# Shaping a minibinder against a carboxymuconolactone decarboxylase-like protein

The target was a bacterial carboxymuconolactone decarboxylase-like domain-containing protein: MTQSTPSQSTTTSPKPGGAPSGANTAQDRLARGRRALDSIDGEAGHNVIAALADIAPDFATYVIEFPFGDIYSRPGLDLRSREIATIAALTALGNASPQLKVHIHAGLNVGLSRTEITEVIMQMAVYAGFPAALNGLFAAKEVFAEADAKAGEAVSV

The starting design was a 75-residue minibinder: GRRRFYYSQEEKERMFREEFEDDDDEEAFTRLLRRILKKVLKGLSPEERRENGFDIFIFMMDIAHMYEEARRRRR

Predicted structure:
């Protein structure tokens, strides 16, 4: 296990013992992670984190800090592009259909259109073959149906 | 590793059906998430939970979406 801080630029290491040093303290990672989680997963993400925090609070903190705070919040690629890359990767793996649905939901939440999501999935036929792309399209169809049903409930009185 | 944490769609659906309650109260959702999460975390060390943490989170996100869909269909 290494004690090195998260990836550093050309500056000296942050001070040990909790003194804040730049934007990568544990508190900064948590704050960034919570904002990204809210943007990507919305209410469902909040509910899952609450359940995790009840059972395994250190694990819940890790999930917020690392994937969301350290990776998805990096400025070099925006959230839309990150979800495009993730949807592409999961489609190409072929066996990740359950995780793919979660990320199709996340794609819609961060502003991808259904057309953009469909195009990303179809492109994977070139790299992962037609069956993988078809499975991805069926996953997207299910998510779009769920989104349509939820919108209908919100409109009906 | 390549496949440290994995449940097939069939295994996930079975786990969901076993823990899903017909009760229509606000706590039913939380109980479902807690029961499934306990099963998923069973036998995992703190290091294994950290290594598979995002995959476990994503698995639980799918469970949450399945619950929303199941409740929609029952209404």
């Amino acid at each position: 296990m290494t004690q090195s801080t998260p990836s550093q630029s050309t500056t000296t290491s942050p001070k040990p013992g909790g003194a804040p040093s730049g934007a990568n303290t544990a508190q900064d990672r948590l704050a960034r992670g919570r904002r990204a989680l809210d943007s990507i997963d919305g209410e469902a993400g909040h509910n899952v984190i609450a359940a995790l925090a009840d059972i395994a609070p250190d694990f819940a903190t890790y999930v917020i800090e690392f994937p969301f705070g350290d990776i998805y919040s990096r400025p070099g690629l925006d959230l839309r592009s990150r979800e495009i890359a993730t949807i592409a990767a999961l489609t190409a793996l072929g066996n990740a259909s359950p995780q793919l649905k979660v990320h199709i939901h996340a794609g819609l939440n961060v502003g991808l259109s259904r057309t953009e999501i469909t195009e990303v999935i179809m492109q994977m036929a070139v790299y992962a073959g037609f069956p993988a792309a078809l499975n991805g399209l069926f996953a997207a169809k299910e998510v779009f149906a769920e989104a349509d049903a939820k919108a209908g409930e919100a409109v009906s009185v | 590793g390549r496949r440290r944490f994995y449940y097939s769609q069939e295994e996930k659906e079975r786990m969901f059906r076993e823990e899903f309650e017909d009760d229509d109260d606000e706590e039913a959702f939380t109980r479902l998430l807690r029961r499934i999460l306990k099963k998923v975390l069973k036998g995992l060390s703190p290091e294994e939970r950290r290594e598979n943490g995002f995959d476990i989170f994503i698995f639980m996100m799918d469970i949450a979406h399945m619950y929303e869909e199941a409740r929609r269909r029952r209404r």

The site was largely helical. Target V48, I55, F59, V63 and F68 offered a hydrophobic surface, with polar D41, Q99 and H103 nearby and an acidic patch at E146 and E153. The binder approached with its second and third helices.

All structures and binding effects were computed rather than measured, and may be mistaken.

## 1. L33D, R50M, F54W and F57N

Judged against the starting design, this variant's predicted hold was far looser. Binder F54 and F57 had met hydrophobic residues around target F68, and L33 had covered target A51. No reliable binding arrangement remained, perhaps because aspartate and asparagine are costly to bury.

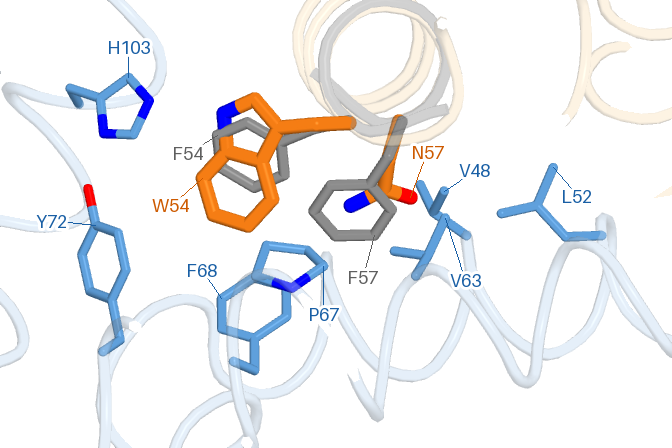
F57N and F54W are overlaid on the earlier pose near target V48, P67 and F68, with old side chains gray, new ones orange and target residues blue. The close-ups each come from a single predicted structure, whose polar contacts are dashed; the discussion ignores those that don't recur across predictions.

## 2. F57Y

F57Y improved predicted binding and was carried forward. Tyrosine preserved the ring's contacts with target L37, D41, V48, I49, V63 and F68 and added a hydrogen bond to D41. Its hydroxyl probably suited this hydrophobic pocket's acidic edge.

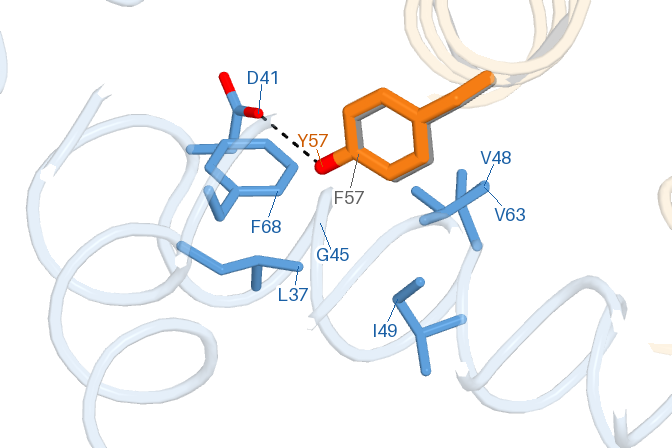
F57Y is shown among target L37, D41, V48 and F68.

## 3. I56L

With I56L in place, predicted binding was weaker than for the running best. Either side chain reached from helix 3 to target F59, so that contact did not explain the decline. Elsewhere, binder R75 lost a salt bridge to target E153.

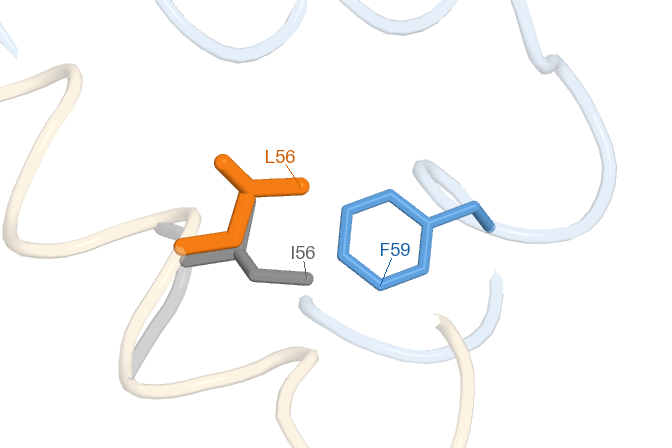
I56L is shown beside target F59.

## 4. L41M, R49F and H65N

The modelled interface after these replacements was far less stable. Binder L41 had grazed target I55, while R49 and H65 had rested on target F59 and H105, respectively. The variant could not be placed reliably, leaving the cause unresolved.

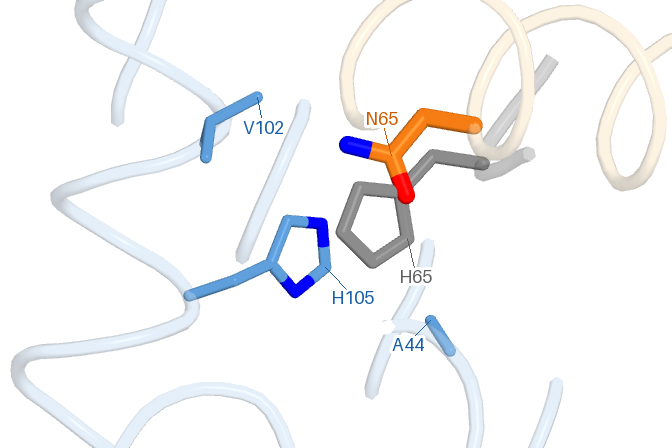
H65N is shown near target A44, V102 and H105.

## 5. R72Q

Judged against the running best, the R72Q variant's predicted hold was neither firmer nor looser, and it was not retained. Glutamine gave up the salt bridge to target E153 and only brushed that region, suggesting that this pairing near the binder's end contributed little.

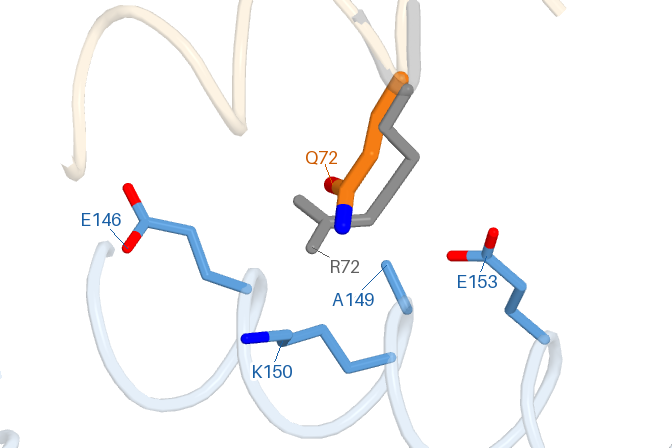
R72Q is shown near target E146, A149, K150 and E153.

## 6. R49M and H65Y

Together, R49M and H65Y improved predicted binding, and both were kept. Methionine maintained contact with target F59 without arginine's charge. Tyrosine retained the contact with target H105 and also reached A44 and V102. Either could have improved hydrophobic packing.

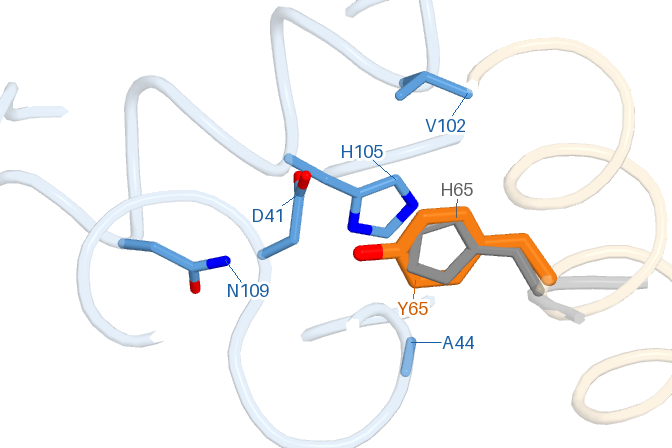
H65Y is shown with target A44, V102 and H105.

## 7. G53M and D62Y

With G53M and D62Y in place, predicted binding was about the same, so the running best stood. Where glycine had scarcely reached the surface, methionine lay across target F59, Y62, V63, F66 and P67. Binder position 62 stayed against target P98, while binder L37 lost target A51. Broader contact brought no evident net gain.

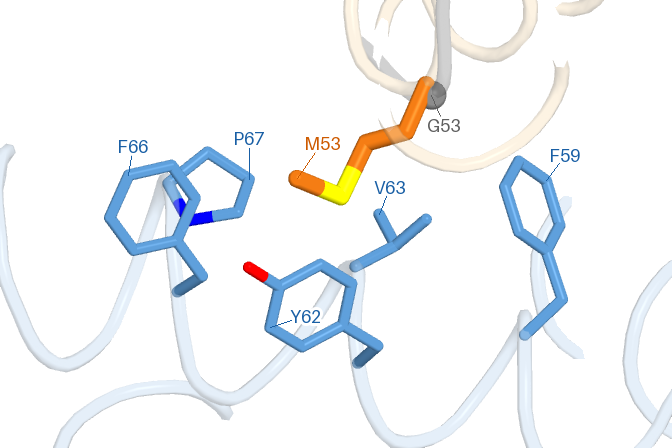
G53M is shown against target F59, Y62, V63, F66 and P67.

## 8. K38R, G53M, F54M and D62Y

The modelled interface after these replacements was plausibly more stable, and all four entered the running best. Binder M53 and Y62 made the same contacts as in variant 7, and position 38 stayed on target I55. Binder M54 kept target P67 but relinquished F68 and Y72. The comparison with variant 7 implicated K38R, F54M or both, perhaps in cooperation with M53, though the contacts did not reveal why.

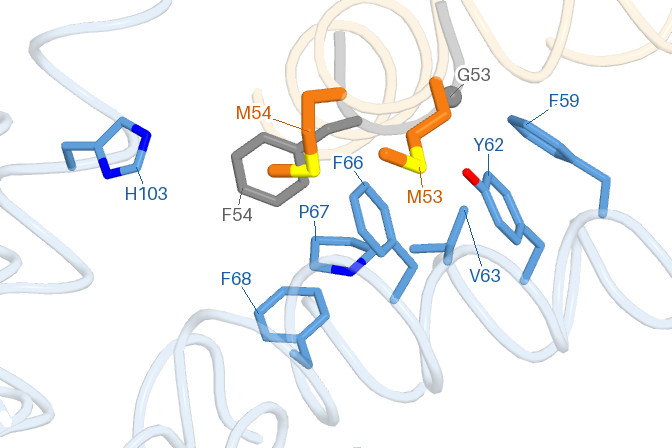
G53M and F54M are shown near target F59, F66, P67 and F68.

## 9. M49V and Y57V

Judged against the running best, this variant's predicted hold was far looser, and no dependable placement emerged. Binder M49 had touched target F59, and Y57 had hydrogen-bonded to target D41. Valine, short and lacking a hydroxyl, probably could not fill both roles.

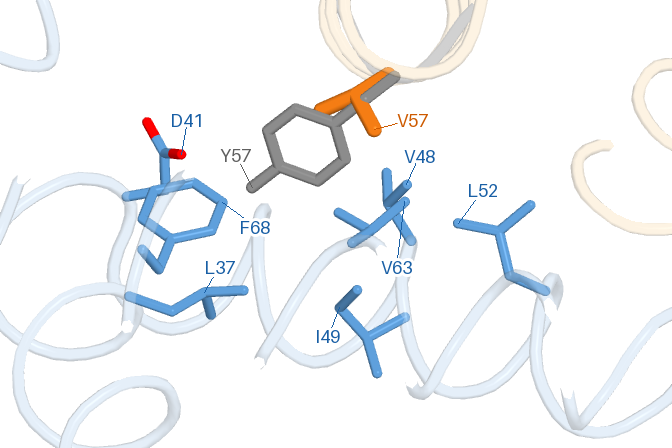
Y57V is overlaid on the earlier pose near target D41, V48 and F68.

## 10. Y57M and Y65Q

Y57M with Y65Q greatly worsened predicted binding, leaving the binder's position uncertain. The pair removed rings from the pocket beside target D41 and the surface around target V102. Flexible side chains apparently substituted poorly at one or both sites.

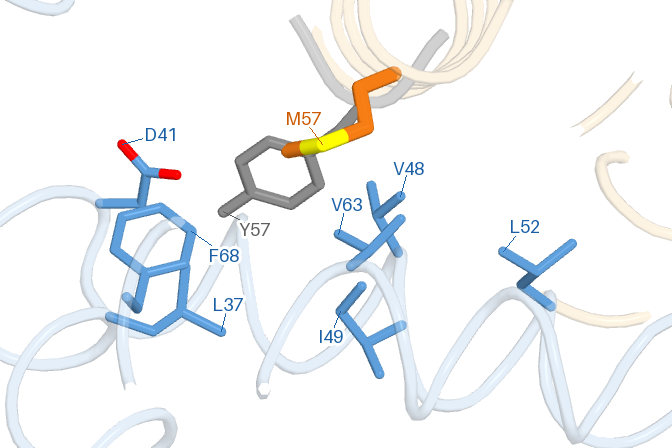
Y57M is shown among target D41, V48, V63 and F68.

## 11. R34Y, L37M, R50K and I58Q

With these replacements in place, predicted binding was far weaker than for the running best. Binder Q58 gained a hydrogen bond to target H103 but left V102. Meanwhile, binder position 34 lost its salt bridge to target D54, position 37 lost target A51 and L52, and position 50 lost target Y62. These losses may have outweighed the new bond.

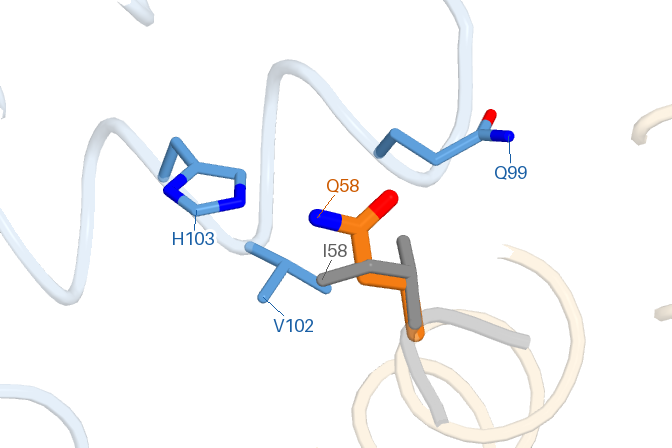
I58Q is shown beside target Q99, V102 and H103.

## 12. F29E, R38L, L41G and Y65W

The modelled interface after these replacements was far less stable. Binder E29 gained a hydrogen bond to target N47 and L38 kept target I55, but G41 made no lasting contact and W65 lost target H105. Glycine may also have destabilized helix 2.

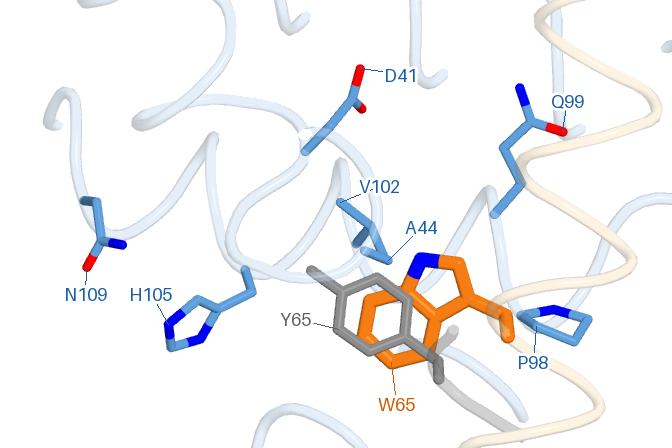
Y65W is shown near target A44, V102 and H105.

## 13. L33R, E68Q and E69N

Judged against the running best, this variant's predicted hold was far looser. Binder N69 exchanged a likely repulsion from target E146 for a hydrogen bond, and position 68 remained peripheral. However, binder R33 lost target N47 and V48, suggesting that a long, charged side chain fitted poorly there.

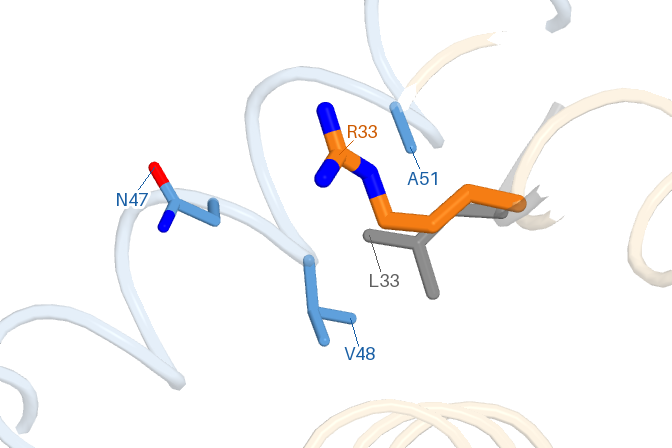
L33R is shown beside target N47, V48 and A51.

## 14. F59T

Predicted binding held about level after F59T, which was not retained. Neither side chain at this helix 3 position consistently met the target, which probably explained the tolerance, although binder I58 lost contact with target H103.

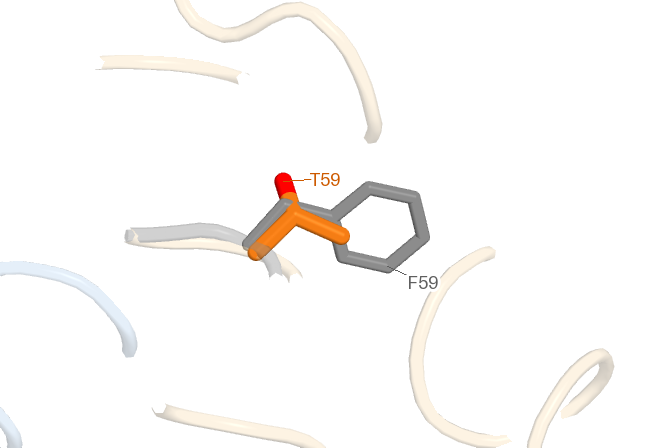
F59T is shown with no target residue close enough to draw.

## 15. L33F, M49F and E68T

With these replacements in place, predicted binding was far weaker than for the running best, and no trustworthy arrangement was found. Binder L33 had fitted against target N47, V48 and A51, and M49 against target F59, while binder E68 had been marginal. Bulky rings may have crowded the interface.

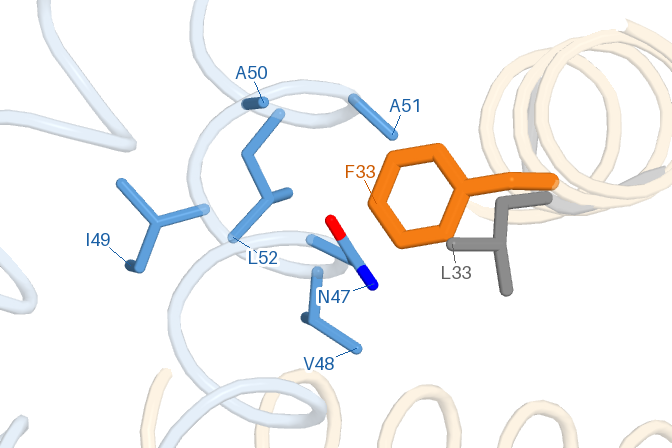
L33F is overlaid on the earlier pose near target N47, V48 and A51.

## 16. L33Y

The modelled interface after L33Y was far less stable. Tyrosine kept target V48 and A51 but lost N47, and binder L37 parted from target A51. This single replacement suggested that leucine's size and shape helped seat helix 2, consistent with the declines in variants carrying aspartate, arginine or phenylalanine here.

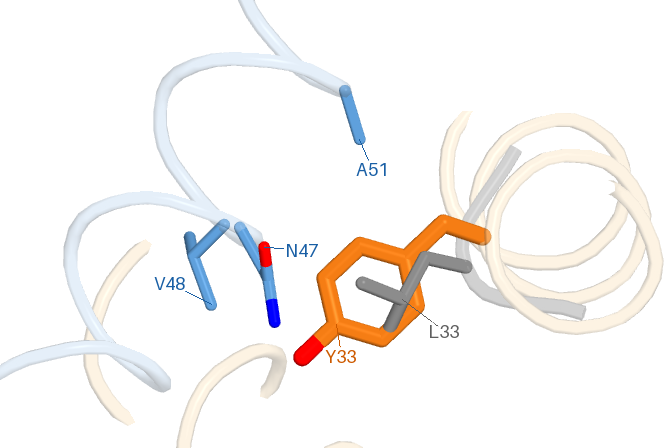
L33Y is shown against target N47, V48 and A51.

## 17. L41P, I56L and E68L

Judged against the running best, this variant's predicted hold was far looser. The binder shifted: positions 41 and 68 lost their glancing contacts, and L33 left target N47 and A51, though binder L56 still met target F59. Proline may have distorted helix 2, and I56L had already been unfavorable alone.

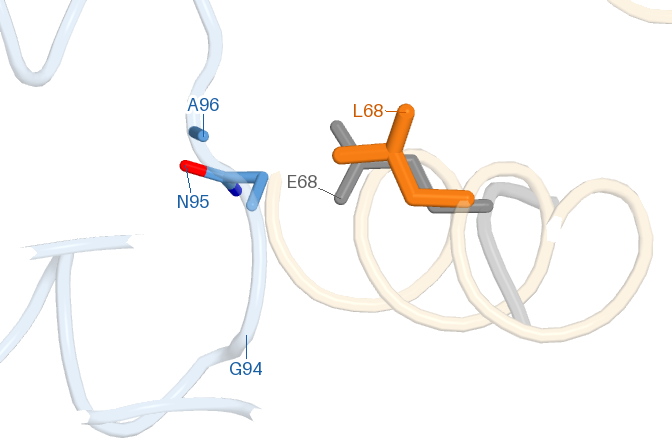
E68L is shown near target G94, N95 and A96, with the old binder overlaid on the new pose.

## 18. L37A, I58D and E69K

These replacements improved predicted binding, and all three were carried forward. Binder K69 turned a like-charge encounter with target E146 into a salt bridge. Binder D58 left target V102 but hydrogen-bonded to Q99 and H103. The small A37 only skimmed target A51, L52 and I55, while binder L41 settled against target I55 and F59. Charge pairing, hydrogen bonding and repacking could each have contributed.

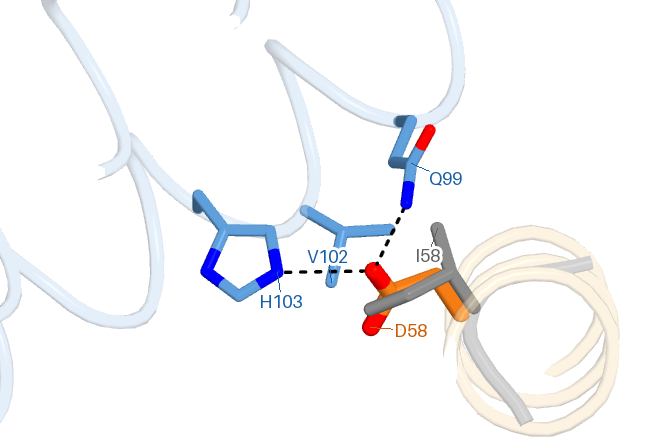
I58D is shown beside target Q99, V102 and H103.

## 19. D55M

With D55M in place, predicted binding was far weaker than for the running best. Aspartate had hydrogen-bonded to target Q99, whereas methionine lay against it with a backbone hydrogen bond. Binder D58 also lost its bond to target Q99, suggesting that the aspartates formed a shared polar network.

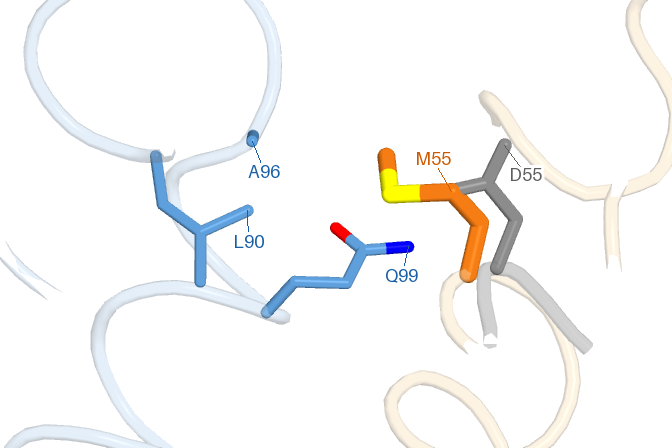
D55M is shown near target L90, A96 and Q99.

## The resulting design and the target's preferences

Variant 18 was best overall, with far better predicted binding than the start. It carried L37A, K38R, R49M, G53M, F54M, F57Y, I58D, D62Y, H65Y and E69K.

Its sequence was: GRRRFYYSQEEKERMFREEFEDDDDEEAFTRLLRRIARKVLKGLSPEEMRENMMDIYDFMMYIAYMYEKARRRRR

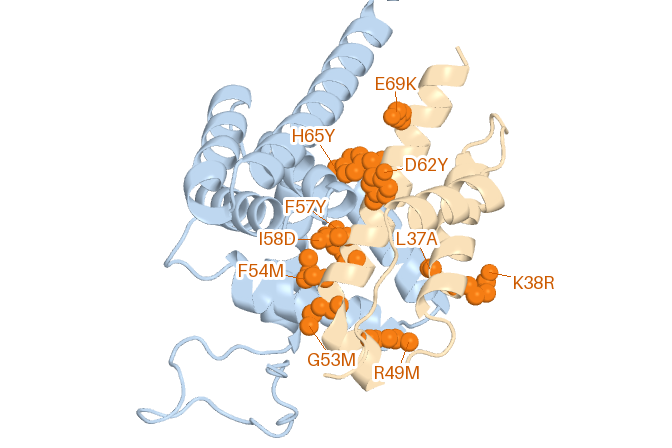
The final complex is shown with the target pale blue, the binder pale orange and side chains differing from the start as orange spheres.

The predictions favored a hydrophobic center on binder helix 3, with Y57 filling the pocket and hydrogen-bonding to target D41. Around it, the best design placed methionines at 49, 53, 54, 60 and 61 and tyrosine at 65, although their individual contributions were not isolated. On helix 2, leucine was preferred at 33.

At the edges, the favored design matched polar partners: binder D55 and D58 with target Q99, binder R34 with target D54, and binder K69 with target E146. Binder positions 59 and 72 tolerated the polar replacements tried.

The predictions disfavored tyrosine at 33, methionine at 55 and leucine at 56. Combined replacements also cautioned against removing the ring at 57, placing small amides at 65, or introducing glycine or proline at 41.